Side-chain replacements in an antibody Fv against a bacterial MIP18 family-like protein

The Fv covers a surface of a bacterial MIP18 family-like domain-containing protein that has three main parts: an acidic N-terminal helix, the proline-containing loop after it, and a short helix at the C-terminus.

Target sequence: MSDEDLVYEVLKECYDPEIPLNVVDLGLIYEVKANTDSVDIKMSVTSPACPSGTVIAGDIQKKLTEAGFPTPKVQIVMEPAWSPQRISEAGRKALGI

Starting Fv: VH: QVQLQESGPGLVKPSETLSLTCTVSGFPLRYYIWHWVRQAPGKGLEWLGVIYPGGRTDYNTPFTSRLTISVDTSKNQFSLKLSSVTAADTAVYYCARELGTLFDHWGQGTLVTVSS VL: EIVLTQSPDFQSVTPKEKVTITCRASQSVESSLHWYQQKPDQSPKLLIKHVRLLNSGIPSRFSGSGSGTDFTLTINSLEAEDAATYYCQQNRELPLTFGQGTKLEIK

Predicted structure:
């Protein structure tokens, strides 16, 4: 199992404050790069008007640090825009949609 | 801080229905995925089933005809009903929270004895 | 259904020794293998997640390794409070299953 795969598993512990689903199944994680001295994460938010991105980024940084990964760096992007179609099959099952 | 507490009768007669409630404090029930796990005296852990925020359930195969897991969001509680019990259903019953696919918080456990 | 088989069922151990517990899955669970500690009359406690990641607050003397079907929990320099029953658990697929448990007692 790669370090990037393990990062995704830790990210499943991080939940969106508005939609009751982890950020991986919600489709918010666009990219993960595990480097020697950092973990770079590119993600989006379900609503640009809500400050949820800062809360999620803080949770990601805390949990990856506690798991022993090198410095987590979270970048919040607005392009491409998130849409409900990004929700995984497991996420749709959990939400009942 | 999330806390889970099981409650219900400690003694159930054979052929009747075992009914337990898990009361959750610290988080709204609708944010997470909730499980029931049991442990017969001196035995290992056995997964019973799960309820998702949208109300869907999945049950372990031996229990599909006897087990119902339900939720009451107004009381922040979820419940287990196991029908047609026998002595083999005597166990400590735990409720548990799933966070990131893992059982990170467990209730204290409640012993249910099935006996005449 | 994925069956998890632990070894040994029971081990009597001396403080400060290295302890190794194994878990073998009947089919690949990839990295979806986790370890729980249960002390007498207590609920289980998550110890190691995803094979090798320590849960928050777990001492570094605990470690996990393995992949696919063969997994190991190691306690480096056992302490008295580590006397407990240890369970592996998979969540690769439903039904979720646990190993039968490994009980550690202090000599």

All structures and binding outcomes here are computed predictions, and none comes from an experiment. Binder residues carry VH or VL and are numbered sequentially along each chain; unprefixed residues are the target's. Each step is compared with the parent, meaning the best design so far.

1. VH Y31->M is predicted to stabilize the complex. In CDR-H1, the tyrosine hydrogen-bonds to the backbone of P17 and rests on P20. Methionine gives up the bond but keeps the P20 contact, so a flexible nonpolar chain may suit this loop better than a rigid ring. The variant becomes the parent.

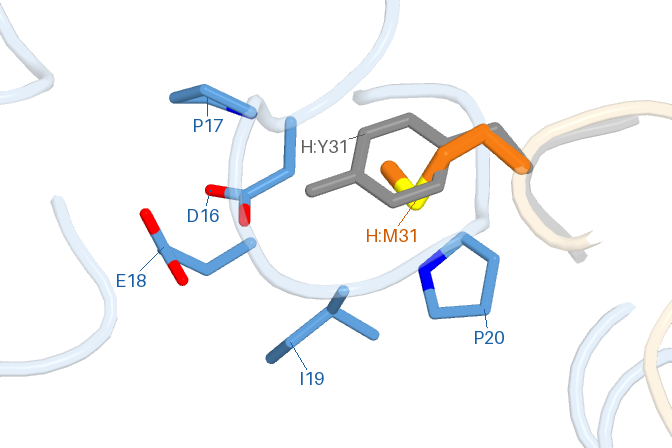
VH Y31->M beside target D16 through P20, with the old side chain gray, the new one orange and target residues blue. In every panel, a dashed line is a polar contact in that particular model; only those that persist from model to model count as bonds in the text.

2. VH D58->Q/VH E98->V has a strongly negative predicted effect. In the parent, VH D58 in CDR-H2 forms a salt bridge with K93, while VH E98 in CDR-H3 only grazes Y15. The variant cannot be placed reliably on the target, so its contacts are unknown. Losing the charge pair is a plausible cause, but the two replacements cannot be separated. Neither is kept.

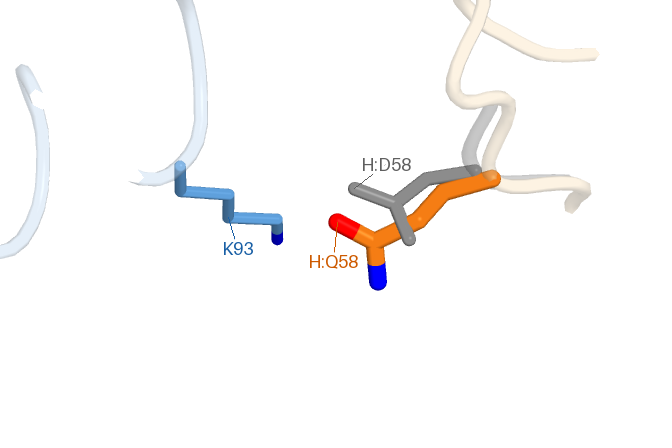
VH D58->Q near target K93, with the variant overlaid on the parent's pose.

3. For VL S31->L, the predicted effect is positive. Serine at this CDR-L1 position reaches only M1, whereas leucine also lies against D5, L6 and E9, probably covering more of the N-terminal helix. Elsewhere, VH M31 picks up E18, VL K49 settles against E13, and the VH G100 backbone hydrogen-bonds to Y15. The leucine is carried forward.

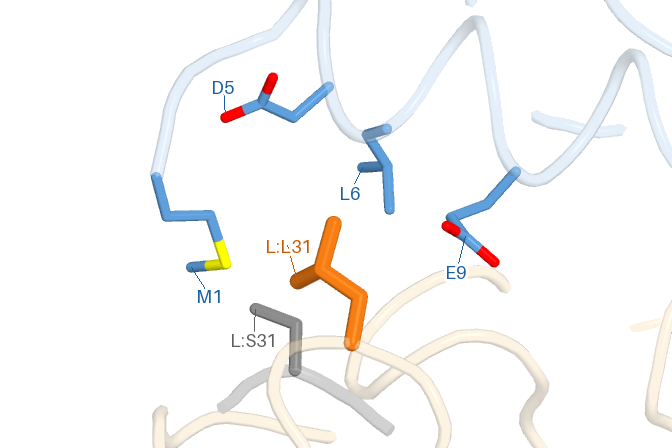
VL S31->L with target M1, D5, L6 and E9.

4. VH R56->S/VL K49->H is predicted to destabilize the complex severely. The CDR-H2 arginine lies against the similarly charged K93, and serine instead hydrogen-bonds to that residue's backbone. In the framework, VL K49 has a salt bridge with E13, which histidine hardly reaches. Neighboring VL H50 shifts its hydrogen bond from E13 to E9, and VL L31 loses E9. The loosened hold on E13 is the likelier cause, though it is not tested alone. The parent stays.

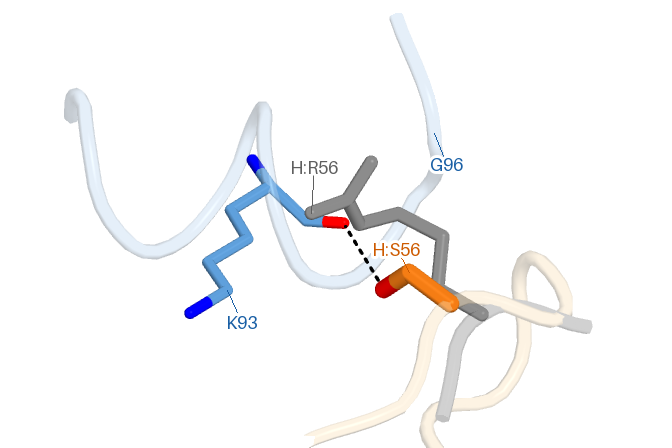
VH R56->S with target K93 and G96.

5. The predicted effect of VH R56->N/VH L99->D is negative. Asparagine, like serine, bonds to the K93 backbone. In CDR-H3, leucine sits against E13 and Y15, but aspartate keeps little contact with either, and VH M31 also loses E18. Trading a nonpolar contact for an acid near E13 looks unfavorable, although the asparagine may contribute too. Both are dropped.

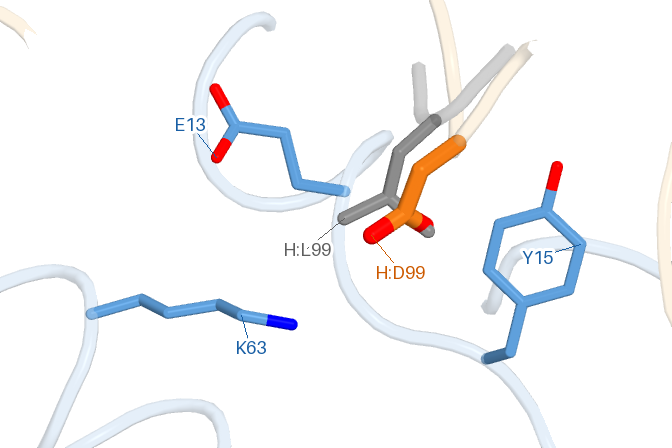
VH L99->D with target E13, Y15 and K63.

6. A large destabilization is predicted for VH G100->A/VL L94->K. The CDR-H3 glycine bonds to Y15 through its backbone, and the CDR-L3 leucine just brushes K93. No dependable arrangement emerges for the variant. An added methyl could crowd the loop, or the lysine could repel K93, but both ideas are conjecture. The parent is retained.

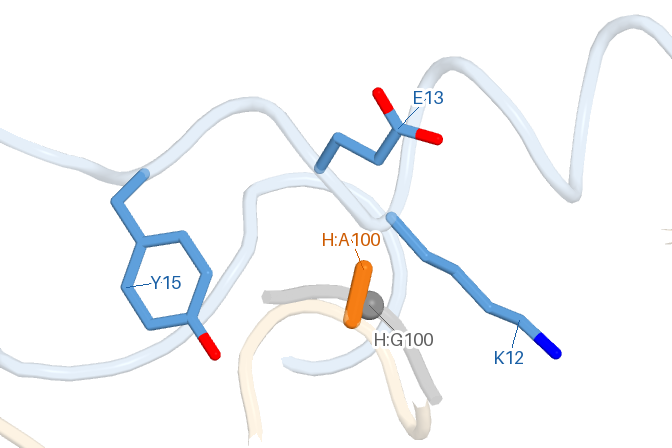
VH G100->A with target K12, E13 and Y15.

7. VH E98->Q is predicted to stabilize the complex. Both side chains make only marginal contact with Y15, so the contacts do not explain the gain. One possibility is that removing a negative charge helps near an acidic target, while glutamine preserves the original size and polar character. This is the new parent.

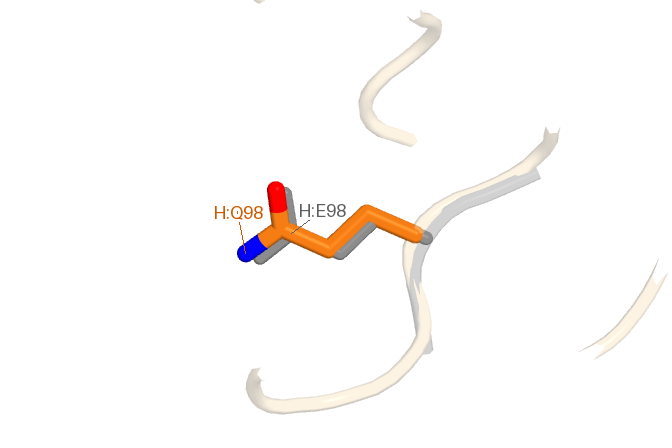
VH E98->Q, with no target residue near enough to be drawn.

8. VH R56->L/VL L96->V has a positive predicted effect. Leucine keeps the arginine's contact with K93 without bringing a positive charge next to it. VL position 96, in CDR-L3, has no consistent target contact before or after, while VL L53 gains one with A67. A neutral side chain along the lysine is a reasonable explanation, but an indirect contribution from the valine cannot be excluded. Both are carried forward.

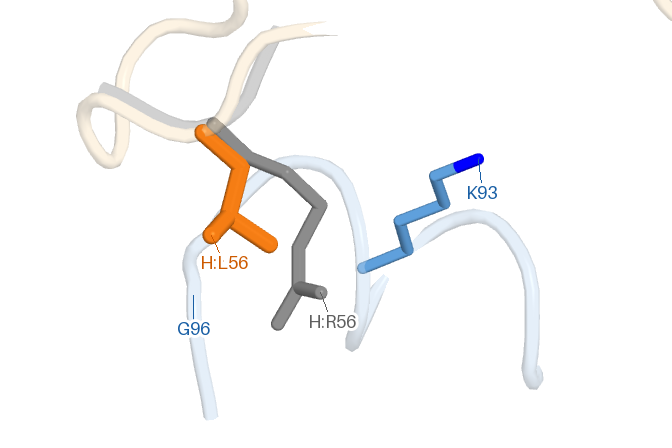
VH R56->L with target K93 and G96.

9. With VH Y52->D, the complex is predicted to lose stability. The CDR-H2 tyrosine lies across K93 and A94, whereas aspartate scarcely reaches A94. Its neighbors let go too: VH P53 loses A94, VH G54 loses its backbone hydrogen bond to A94, and VH L56 loses K93. The ring appears to seat the whole loop on the C-terminal helix. New contacts elsewhere with I19, E66 and F69 do not compensate, and tyrosine stays.

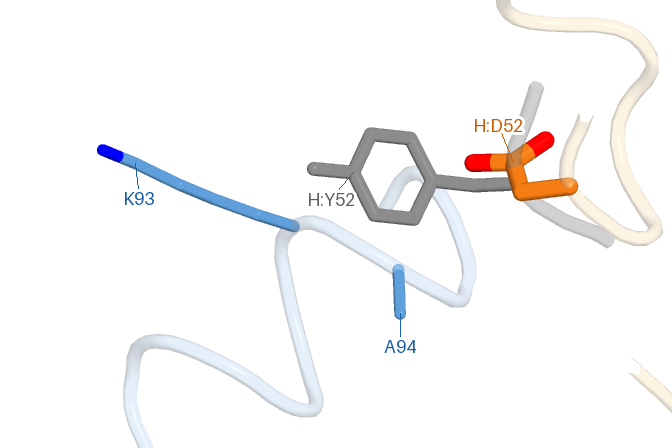
VH Y52->D with target K93 and A94.

10. VH M31->V/VH D58->Y is predicted to destabilize the complex greatly. Methionine now spans P17, E18 and P20, while the shorter, branched valine touches Y15 instead. Tyrosine gives up the K93 salt bridge and finds no lasting contact, and VH Y52 and VH P53 lose K93 and A94, respectively. Both steps that remove VH D58 fare very poorly, which suggests the bridge matters, though each includes a second replacement. The parent is unchanged.

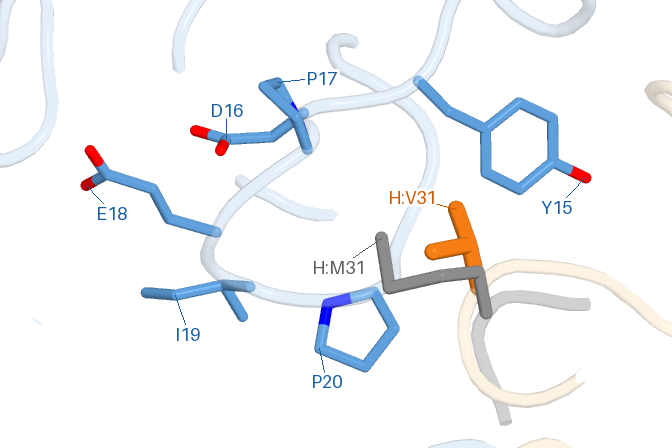
VH M31->V with target Y15 through P20.

11. For VL L31->N, the predicted effect is negative. Asparagine retains M1 and E9 but loses D5 and L6, and a new contact between VL V51 and M1 does not make up for it. Since the two side chains are similar in size, nonpolar character is probably what counts here. Leucine remains.

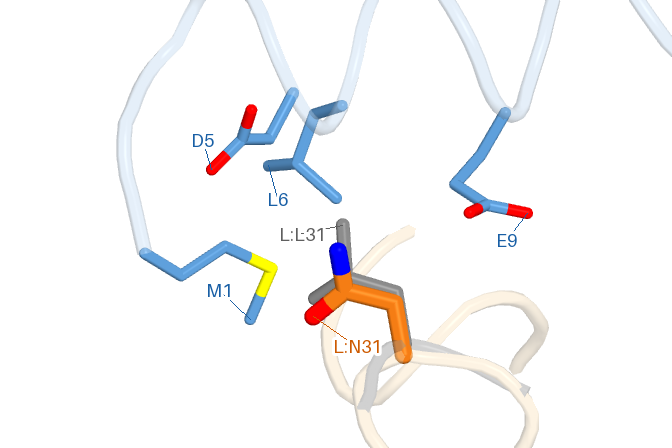
VL L31->N with target M1, D5, L6 and E9.

12. VL H50->D has a sharply negative predicted effect. The CDR-L2 histidine leans on E9 and hydrogen-bonds to E13. Aspartate still touches E9, but loses the bond and puts a negative charge near both glutamates, making repulsion a likely cause. The bond from VH G100 to Y15 also disappears. Histidine is kept.

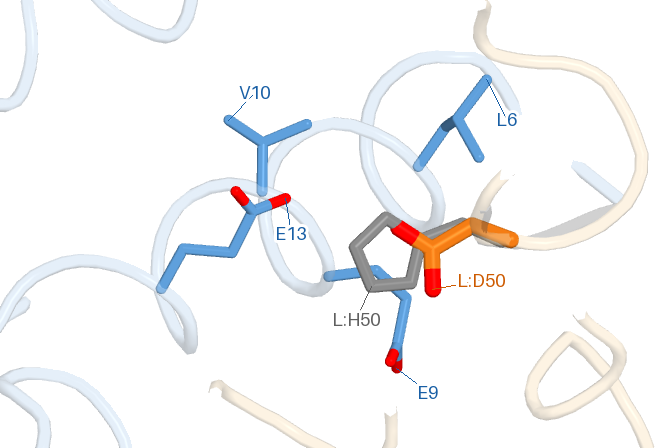
VL H50->D with target L6, E9, V10 and E13.

13. VL L31->F leaves predicted stability essentially unchanged. Phenylalanine covers M1, D5, L6 and E9, just as leucine does. Taken with serine and asparagine, this suggests that the site prefers a sizable hydrophobic group and gains nothing extra from a ring. The parent keeps leucine.

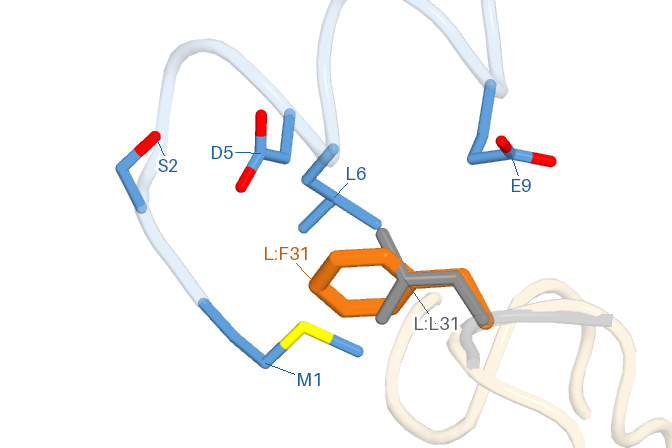
VL L31->F with target M1, S2, D5, L6 and E9.

14. VL R52->A is predicted to destabilize the complex substantially. This CDR-L2 arginine forms a salt bridge with D3 and lies along L6. Alanine does neither and merely skims M1, so the loss probably reflects both charge and reach. Arginine stays.

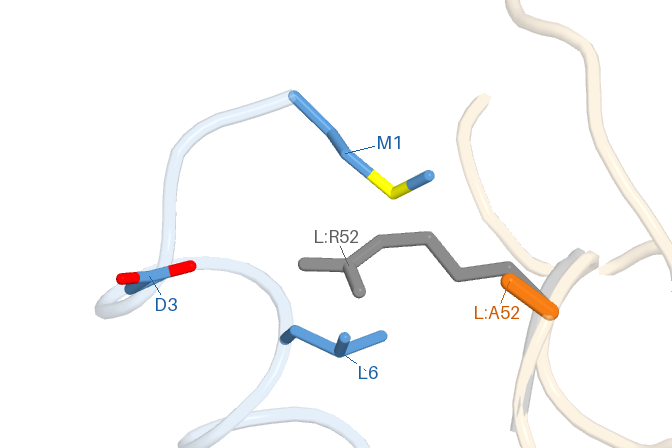
VL R52->A with target M1, D3 and L6.

15. The predicted effect of VH R30->H is about neutral. Arginine at this CDR-H1 position has only glancing contact with E18 and P20, and histidine with P20 alone. The position seems too peripheral for this replacement to matter, and the parent stands.

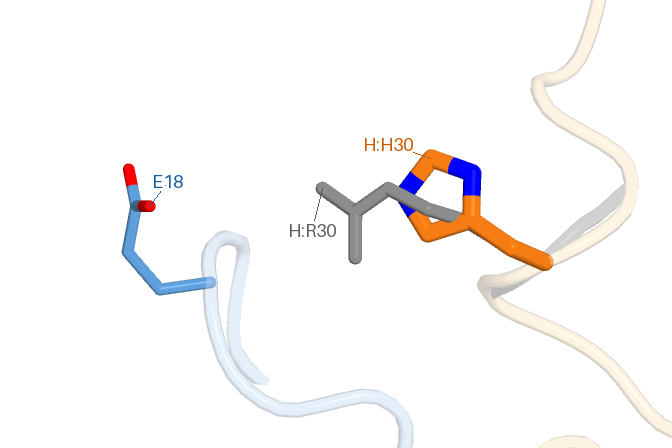
VH R30->H with target E18.

The best design in the series is the one from step 8, which carries VH Y31->M/VH R56->L/VH E98->Q/VL S31->L/VL L96->V. It is predicted to form a much more stable complex than the starting Fv, and its interface is modelled with confidence.

Final Fv: VH: QVQLQESGPGLVKPSETLSLTCTVSGFPLRMYIWHWVRQAPGKGLEWLGVIYPGGLTDYNTPFTSRLTISVDTSKNQFSLKLSSVTAADTAVYYCARQLGTLFDHWGQGTLVTVSS VL: EIVLTQSPDFQSVTPKEKVTITCRASQSVELSLHWYQQKPDQSPKLLIKHVRLLNSGIPSRFSGSGSGTDFTLTINSLEAEDAATYYCQQNRELPVTFGQGTKLEIK

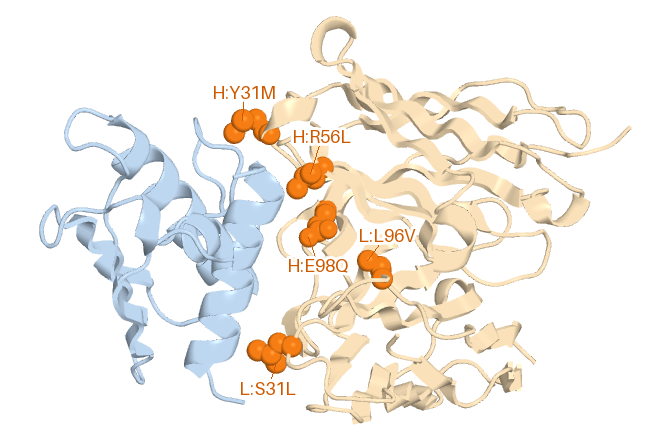
The whole final complex, with the target pale blue, the binder pale orange and side chains that differ from the start as orange spheres.

Along the target's acidic helix, the predictions favor positive charges and hydrogen-bond donors: VL R52 for D3, VL H50 for E13 and, on less direct evidence, VL K49 for E13. They also favor leucine or phenylalanine at VL 31, over M1 and L6. At the following loop, the preferred design has flexible, nonpolar VH M31 on the prolines, VH L99 and the VH G100 backbone at Y15, and a neutral glutamine at VH 98. At the C-terminal helix, aromatic VH Y52 covers K93 and A94, with paired replacements pointing to an acid at VH 58 and leucine at VH 56.

The predictions argue against acids near E9 and E13, small polar side chains at VL 31, shortening VH Y52 or VL R52, and giving up the salt bridges to D3, E13 or K93.